# Changing a minibinder against a bacterial DUF3277 family protein

The binder covers a patch of strands and neighbouring loops on its target, a bacterial DUF3277 family protein. This surface mixes nonpolar side chains with polar and charged ones. The binder has 86 residues and meets the patch with its first and fourth helices.

Target sequence: MGQVKTYNAKEVTIACGSHLVTGLADDSFVSMESGGDGITYKYGCDGEIARAVSPNNTLLIKVTLLQTSDSNSFFQKQHNIDMSPGGDGTFPIMVKDMRGGLLAQADQAWVTKPATRVRGKESNNNEWEIQTGEATMEE

Starting binder sequence: SRMKLMMEFLDFLAGAFGNGDEFDDEEFKKFLKDNEELFEDASDKDFFMDVYNDFKKAAKDADDEDEYDKAQQAVSKALDKFLEQD

A model of the two together, with the target as the first chain:
């Protein structure tokens, strides 16, 4: 199971293609979860244990937006394009902390499913799940 | 490509977001220099210079988080138009 990292919404900047994500809920967090540990074990012939390495350098990124955020329309649009025949709703994604350090970057990312309604302290929010392809993540 | 150039600009600009209204023009010049091969002509450089300068002004004038978010949205809208010019 991959490592999960969470960040307060005010600690990060998220760019999805040309779109800068705004309207993150004040009481929310951005989470980034690695796609796996990248190492599995398999028994070979004669009972020998062989270690198999299957790098999974993908990330699952969850962002929680106020329902009034314009970024909801962006994510929904990209998902709709992806579901259309021949559509390509993928976009590059970059997540940086408030001091400008790179937290995560991928050349391809996509919205996996429609938003999930979640409760916040002051409003109902939408949670978006973004899957990346090959990604770079800093600690 | 226009997408790569835009992402490099946003990489630079996100670094500035963490400094409030304090901007490093030398880092912007570095963005222009490091990506010189990606600019098709001087109008592309002028475009990014205008977007950067407009954002600096809007960010310095912002009184609260909502106004700052609108400044960021304006960058997004400008970059959308840049990408549509294929």
């Amino acid at each position: 199971m991959g490592q999960v990292k969470t960040y307060n919404a005010k600690e990060v900047t998220i760019a999805c293609g040309s779109h800068l994500v705004t309207g993150l809920a004040d009481d929310s967090f951005v989470s980034m979860e690695s796609g796996g540990d990248g190492i599995t074990y398999k028994y070979g012939c004669d009972g020998e244990i062989a270690r198999a390495v299957s790098p999974n350098n993908t990330l699952l990124i969850k962002v929680t937006l106020l329902q009034t955020s314009d970024s909801n329309s962006f994510f929904q649009k990209q998902h709709n394009i992806d579901m259309s025949p021949g559509g390509d709703g993928t976009f590059p994604i970059m997540v940086k902390d408030m001091r400008g350090g790179l937290l995560a970057q991928a050349d391809q990312a996509w919205v996996t499913k429609p938003a999930t309604r979640v409760r916040g302290k002051e409003s109902n929010n939408n949670e978006w799940e973004i899957q990346t392809g090959e990604a770079t993540m800093e600690e | 490509s226009r997408m790569k150039l835009m992402m490099e600009f946003l990489d630079f600009l996100a670094g500035a977001f963490g400094n409030g209204d304090e901007f490093d023009d030398e880092e912007f010049k570095k963005f222009l220099k490091d990506n010189e091969e990606l600019f098709e002509d001087a109008s592309d450089k002028d475009f990014f210079m205008d977007v950067y300068n407009d954002f600096k002004k809007a960010a310095k004038d912002a009184d609260d988080e909502d106004e700052y978010d609108k400044a960021q949205q304006a960058v997004s809208k400008a970059l959308d138009k840049f990408l549509e010019q294929d």

The structures and binding effects described here are model predictions, so experiments might show something different. Each variant is made from, and compared with, the working design, meaning the best one so far. Residues belong to the binder unless marked as the target's.

## Variant 1: aspartate 11 to glycine, leucine 79 to arginine

What follows from removing an acidic side chain and adding a basic one?

Result: Predicted binding is greatly reduced. Previously, Asp11 formed a salt bridge with target Lys96, and Leu79 rested against target Ser18. The variant cannot be placed reliably on the target, and neither change can be singled out.

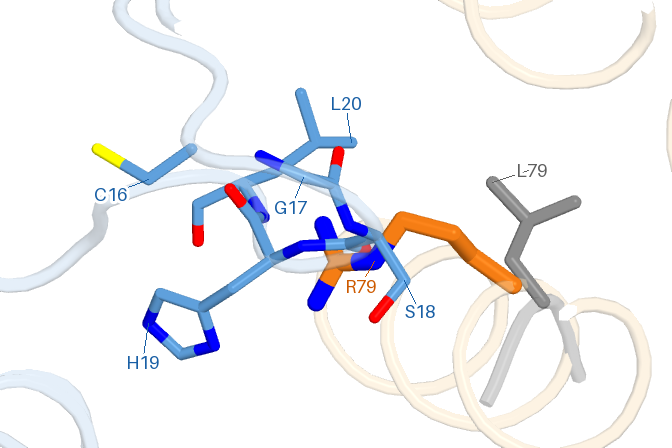
Leucine 79 to arginine, overlaid on the earlier pose near target Ser18, with the old side chain gray, the new one orange and target residues blue. Only one of the repeated predictions is pictured each time, with dashes for its possible hydrogen bonds; some don't hold up in repeat predictions, and the text doesn't count them.

## Variant 2: aspartate 11 to leucine

Can a nonpolar side chain stand in for a salt bridge?

Result: The change is predicted to be harmless but no improvement, and is not kept. Leu11 gives up the charge pairing with target Lys96 and lies across target Thr13, Ile14, Ala15, Met94 and Lys96. The binder shifts, and the new packing may roughly offset what is lost.

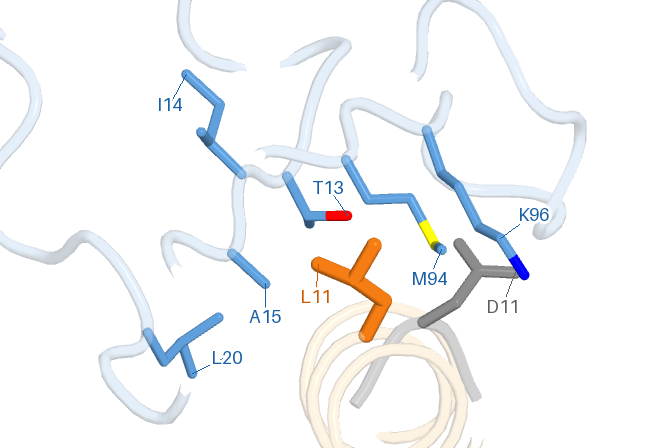
Aspartate 11 to leucine near target Thr13, Met94 and Lys96, with the old binder overlaid on the new pose.

## Variant 3: glycine 18 to tyrosine

What does an aromatic ring do where there was no side chain?

Result: Predicted binding is greatly improved. Gly18 offered a backbone hydrogen bond to target Met98, whereas Tyr18 packs against target Glu11 and Met98. The binder resettles, and Phe17 gains packing and a backbone hydrogen bond with target Lys10. The broad ring probably covers surface that glycine cannot reach. This variant becomes the working design.

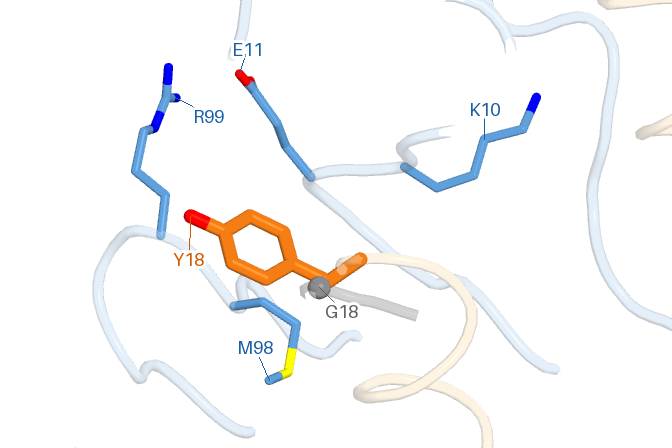
Glycine 18 to tyrosine, with target Lys10, Glu11 and Met98.

## Variant 4: leucine 10 to glutamine

How does a polar side chain of similar size fare here?

Result: This is predicted to be very harmful. Leu10 started out against target Leu20, and with glutamine no dependable placement emerges. Burying an amide beside a leucine probably costs it favorable interactions with water.

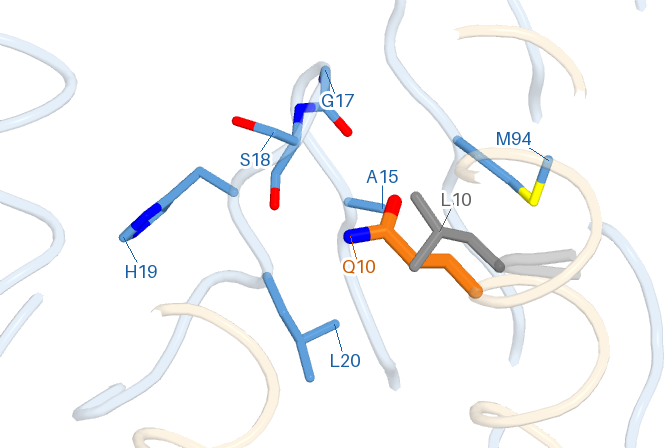
Leucine 10 to glutamine, with target Ala15, Ser18 and Leu20.

## Variant 5: tyrosine 68 to phenylalanine

Does the hydroxyl on this ring matter?

Result: Removing it reduces predicted binding. Tyr68 touches target Asn8 and Lys10, while Phe68 reaches only the lysine. Asp21 also loses contact with target Lys5. The hydroxyl may help seat the binder against this end of the target chain.

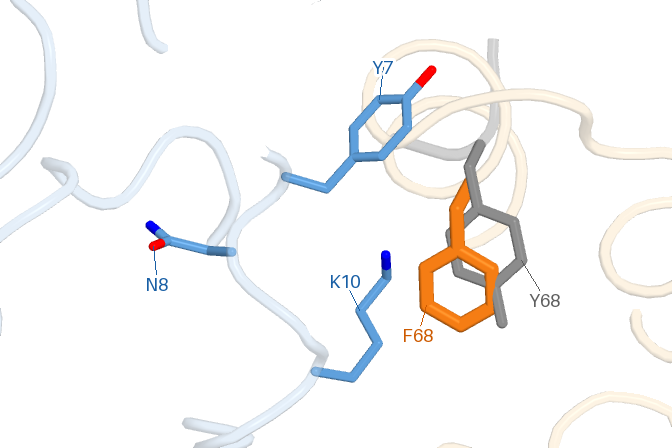
Tyrosine 68 to phenylalanine, with target Tyr7, Asn8 and Lys10.

## Variant 6: leucine 10 to glutamine, glycine 15 to isoleucine

What if glutamine comes with added bulk farther along the helix?

Result: The pair is predicted to be very harmful. Gly15 only grazed target Met98, and the new arrangement is too uncertain to interpret. Glutamine alone did similar damage, so the effect of isoleucine remains unknown.

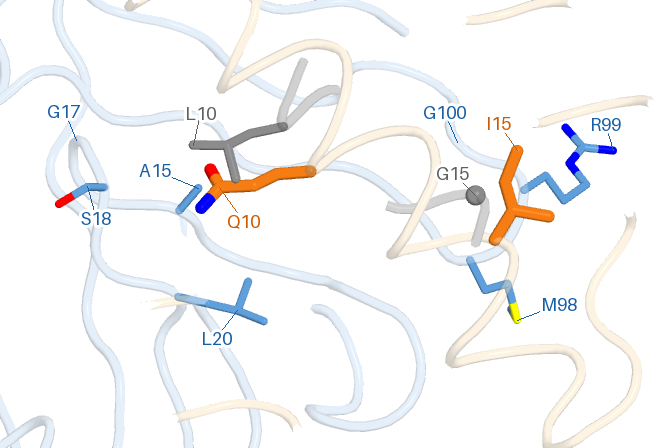
Leucine 10 to glutamine and glycine 15 to isoleucine, with target Leu20 and Met98.

## Variant 7: aspartate 11 to leucine, glutamine 73 to arginine

How does Leu11 combine with a positive charge on the fourth helix?

Result: Predicted binding is sharply reduced. Arg73 trades a hydrogen bond to the backbone of target Leu20 for a salt bridge with target Asp70. Leu11 spreads onto target Thr13 and Ala15, while Phe17 loses its hold on target Lys10 as the binder moves. That displacement may outweigh the new salt bridge.

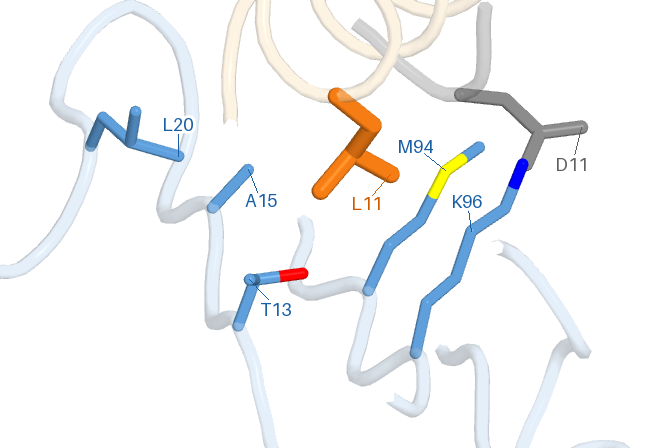
Aspartate 11 to leucine, with target Thr13, Ala15, Met94 and Lys96.

## Variant 8: aspartate 69 to glutamate

Does length matter when the charge stays the same?

Result: The longer acid is predicted to be very harmful. Asp69 forms a salt bridge with target Lys10 and touches target Thr22. Glu69 keeps only the threonine contact, and Phe17 also lets go of that lysine. The shorter side chain seems to position its charge better.

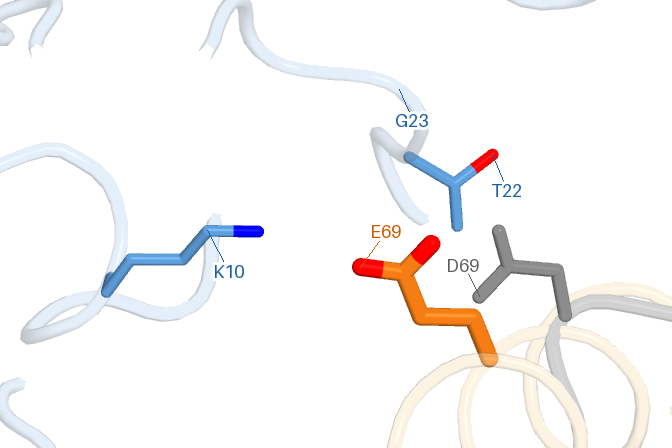
Aspartate 69 to glutamate, with target Lys10 and Thr22.

## Variant 9: aspartate 66 to lysine, aspartate 80 to threonine

What happens when two acids on the fourth helix are replaced?

Result: Together they greatly reduce predicted binding. Asp66 had no lasting target contact, while Asp80 hydrogen bonded to target Ser18. Losing that bond is a plausible cause, but the variant has no trustworthy placement in which to check.

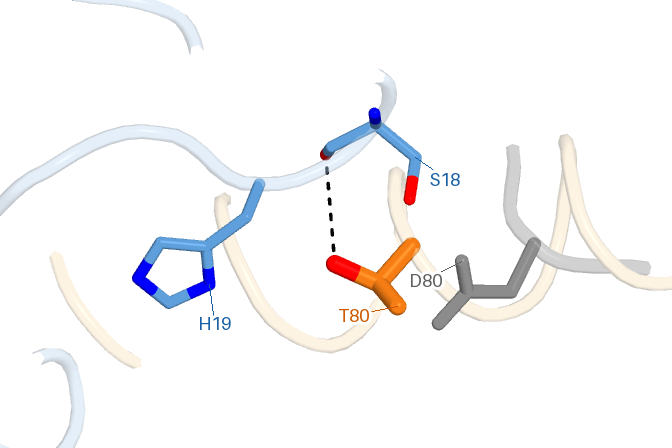
Aspartate 80 to threonine, with target Ser18 and His19.

## Variant 10: methionine 6 to valine, aspartate 11 to leucine

How does Leu11 fare alongside a shorter side chain at position 6?

Result: The pair is predicted to be helpful. Val6 keeps methionine's contact with target Ser18 but leaves target Gly17, which Met3 now touches. Leu11 exchanges the salt bridge for packing against target Met94, Lys96 and Leu103, whose nonpolar portions plausibly suit leucine. Neither change is tested alone on this working design, so the credit is shared. Both are carried forward with Tyr18.

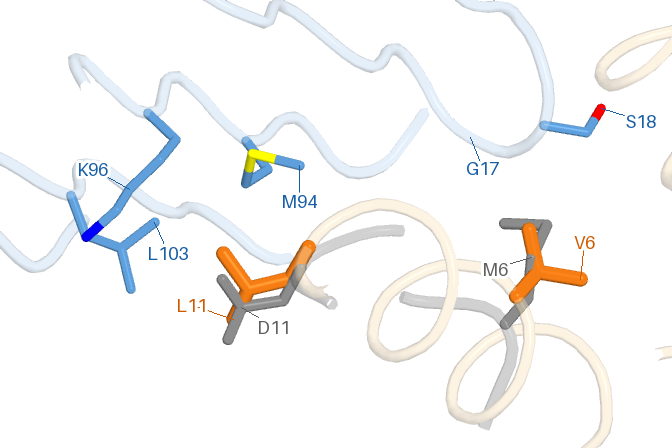
Methionine 6 to valine and aspartate 11 to leucine, with target Ser18, Met94, Lys96 and Leu103.

## Variant 11: asparagine 19 to arginine, aspartate 86 to asparagine

What comes of changing two residues that lack stable target contacts?

Result: Predicted binding is much reduced. Arg19 gains a hydrogen bond to the backbone of target Met98, and Asn86 stays uninvolved. The binder shifts, pulling Leu10 off target Ala15 and Leu20, and Leu11 off target Leu103. The added bond apparently cannot repay that lost packing.

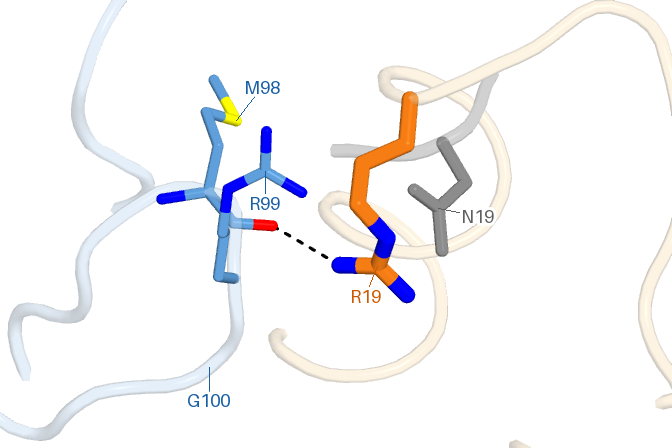
Asparagine 19 to arginine, with target Met98, Arg99 and Gly100.

## Variant 12: leucine 10 to glutamine

Does glutamine behave differently with Val6 and Leu11 in place?

Result: It is again predicted to be very harmful. Leu10 sits against target Ala15, Ser18 and Leu20. Gln10 still touches target Leu20 and hydrogen bonds to the backbone of target Ser18, but the binder moves and Leu11, Ala14 and Phe17 each lose packing. The site appears to prefer a nonpolar occupant.

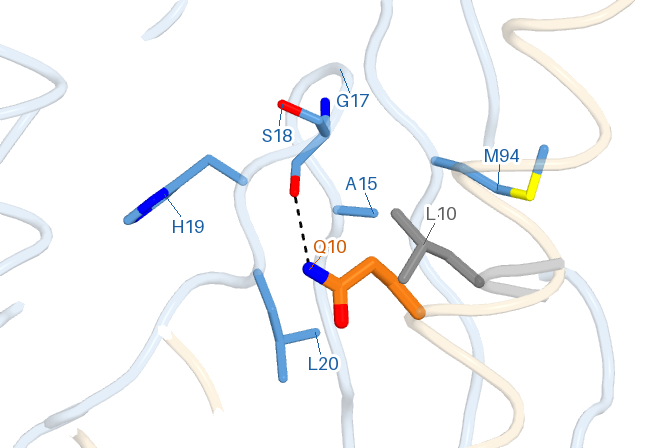
Leucine 10 to glutamine, beside target Ala15, Ser18 and Leu20.

## Variant 13: lysine 4 to threonine

What does a short, branched residue do early in the first helix?

Result: It greatly reduces predicted binding. Neither side chain holds a steady target contact, so direct contacts do not explain this. Threonine suits helices less well than lysine, which might underlie the shift that takes Leu10 off target Ala15 and Leu20.

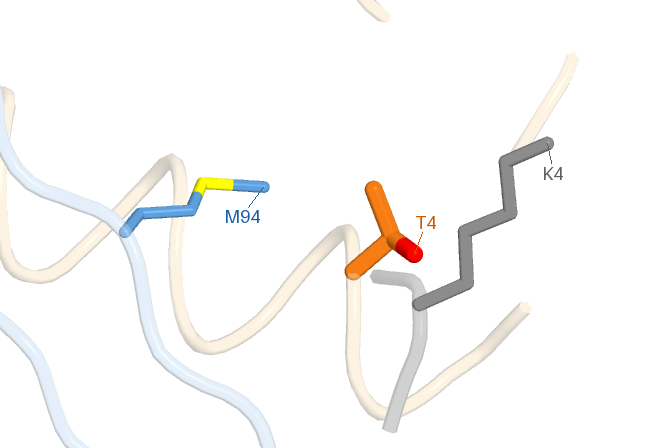
Lysine 4 to threonine, with target Met94.

## Variant 14: leucine 10 to glutamine, aspartate 69 to glutamate

How do these two changes behave together?

Result: The combination is predicted to be harmful. Gln10 again bonds to the backbone of target Ser18 and loses target Ala15. Glu69 abandons the salt bridge with target Lys10 and hydrogen bonds to target Thr22 and the backbone of target Asp70, close to that residue's negative charge. The contacts do not clearly explain why the loss is smaller than with glutamine alone.

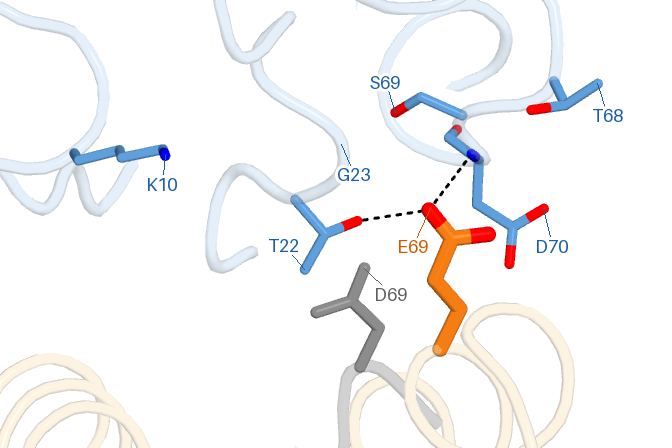
Aspartate 69 to glutamate, with target Lys10, Thr22 and Asp70.

## Variant 15: leucine 11 to phenylalanine

How does a larger nonpolar side chain fit at this position?

Result: Predicted binding is strongly reduced. Phe11 keeps target Met94 and Lys96 but swaps target Leu103 for target Thr13 and Ala15. Tyr18 loses target Glu11 as the binder shifts. The rigid ring may be too bulky for the seat that leucine occupies.

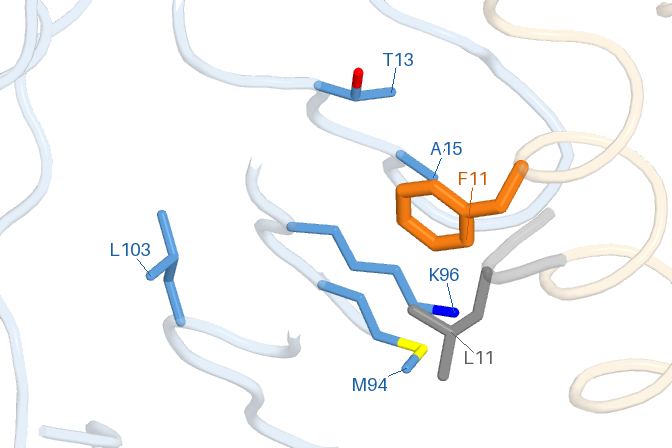
Leucine 11 to phenylalanine, with target Thr13, Met94, Lys96 and Leu103.

## Variant 16: asparagine 19 to arginine, aspartate 69 to glutamate

What happens with a longer side chain on each contacting helix?

Result: These changes are predicted to be very harmful. Arg19 again reaches the backbone of target Met98, while Glu69 leaves target Lys10 and approaches the like-charged target Asp70. Leu10 and Leu11 also lose contacts, so both repulsion and poorer packing may contribute.

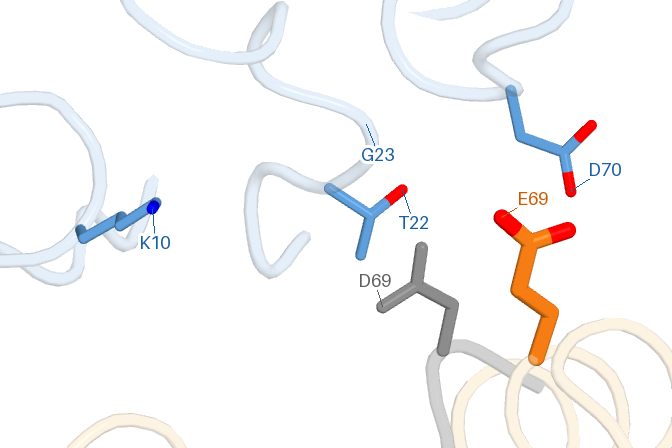
Aspartate 69 to glutamate, beside target Lys10, Thr22 and Asp70.

## Variant 17: aspartate 66 to lysine

What does this charge reversal do by itself?

Result: Predicted binding is essentially unchanged, and the working design keeps Asp66. Neither side chain engages the target steadily. This points toward aspartate 80 to threonine as the trouble in variant 9, although the working design then was different.

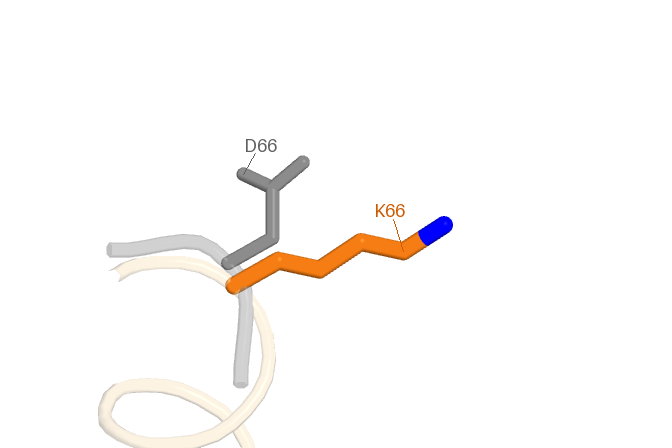
Aspartate 66 to lysine, with no target residue near enough to draw.

## Variant 18: lysine 4 to threonine, aspartate 69 to glutamate

What is the joint effect of Thr4 and the longer acid?

Result: A large reduction in binding is predicted. Position 4 still has no stable target contact, and Glu69 loses the salt bridge with target Lys10 while only brushing target Thr22. The binder shifts and Leu11 leaves target Leu103. Either change could contribute.

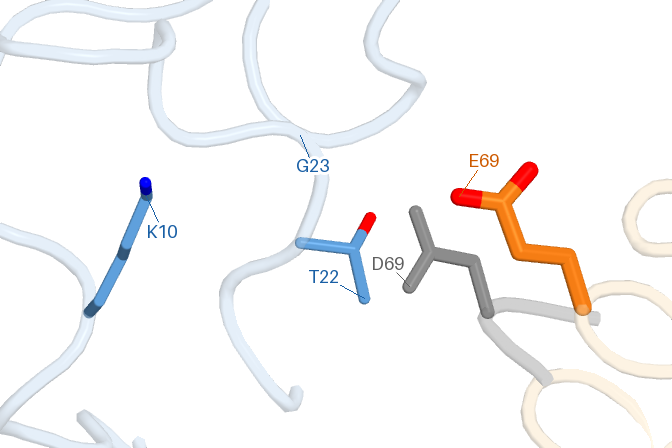
Aspartate 69 to glutamate, with target Lys10, Thr22 and Gly23.

## Variant 19: valine 75 to alanine

What does trimming a small nonpolar side chain do?

Result: The trim is predicted to be very harmful. Val75 rests on target Leu20, whereas Ala75 makes no lasting contact. Leu10 also slips off that leucine, suggesting that the two helices grip it together.

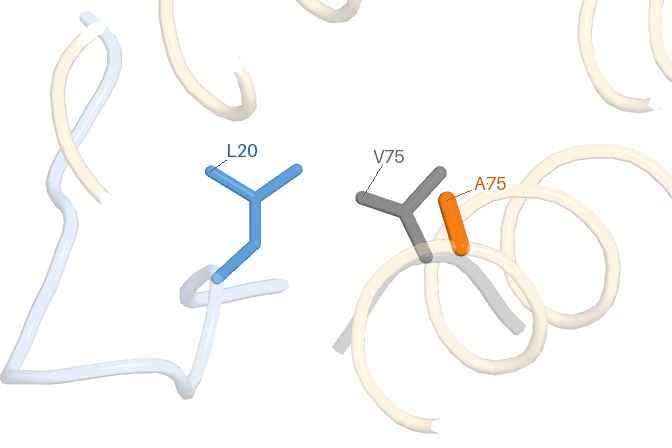
Valine 75 to alanine, with target Leu20.

## The final design

The best design is variant 10, which carries methionine 6 to valine, aspartate 11 to leucine and glycine 18 to tyrosine. Its predicted binding is greatly improved over the start, and its interface is modelled with confidence.

Final binder sequence: SRMKLVMEFLLFLAGAFYNGDEFDDEEFKKFLKDNEELFEDASDKDFFMDVYNDFKKAAKDADDEDEYDKAQQAVSKALDKFLEQD

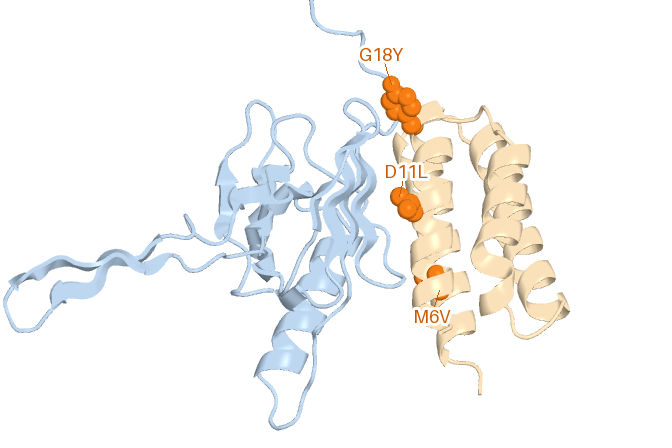
The whole final complex, with the target pale blue, the binder pale orange and side chains that differ from the start as orange spheres.

## What this target wants from a binder

The predictions favor a nonpolar center, with Leu10 and Val75 against target Leu20, and a broad ring, Tyr18, over target Glu11 and Met98. They favor Leu11, when paired with Val6, against target Met94, Lys96 and Leu103. Around target Lys10, they prefer the short acid Asp69, tyrosine at position 68 and an undisturbed Phe17. The hydrogen bond from Asp80 to target Ser18 also looks worth keeping.

They disfavor glutamine at position 10, phenylalanine at 11 or 68, glutamate at 69 and alanine at 75. Variants with added arginines fare poorly even when they form new bonds, and positions without target contacts are not automatically safe, as Thr4 shows. In these models, a new contact is most promising when the packing around target Leu20 and the hold on target Lys10 both survive.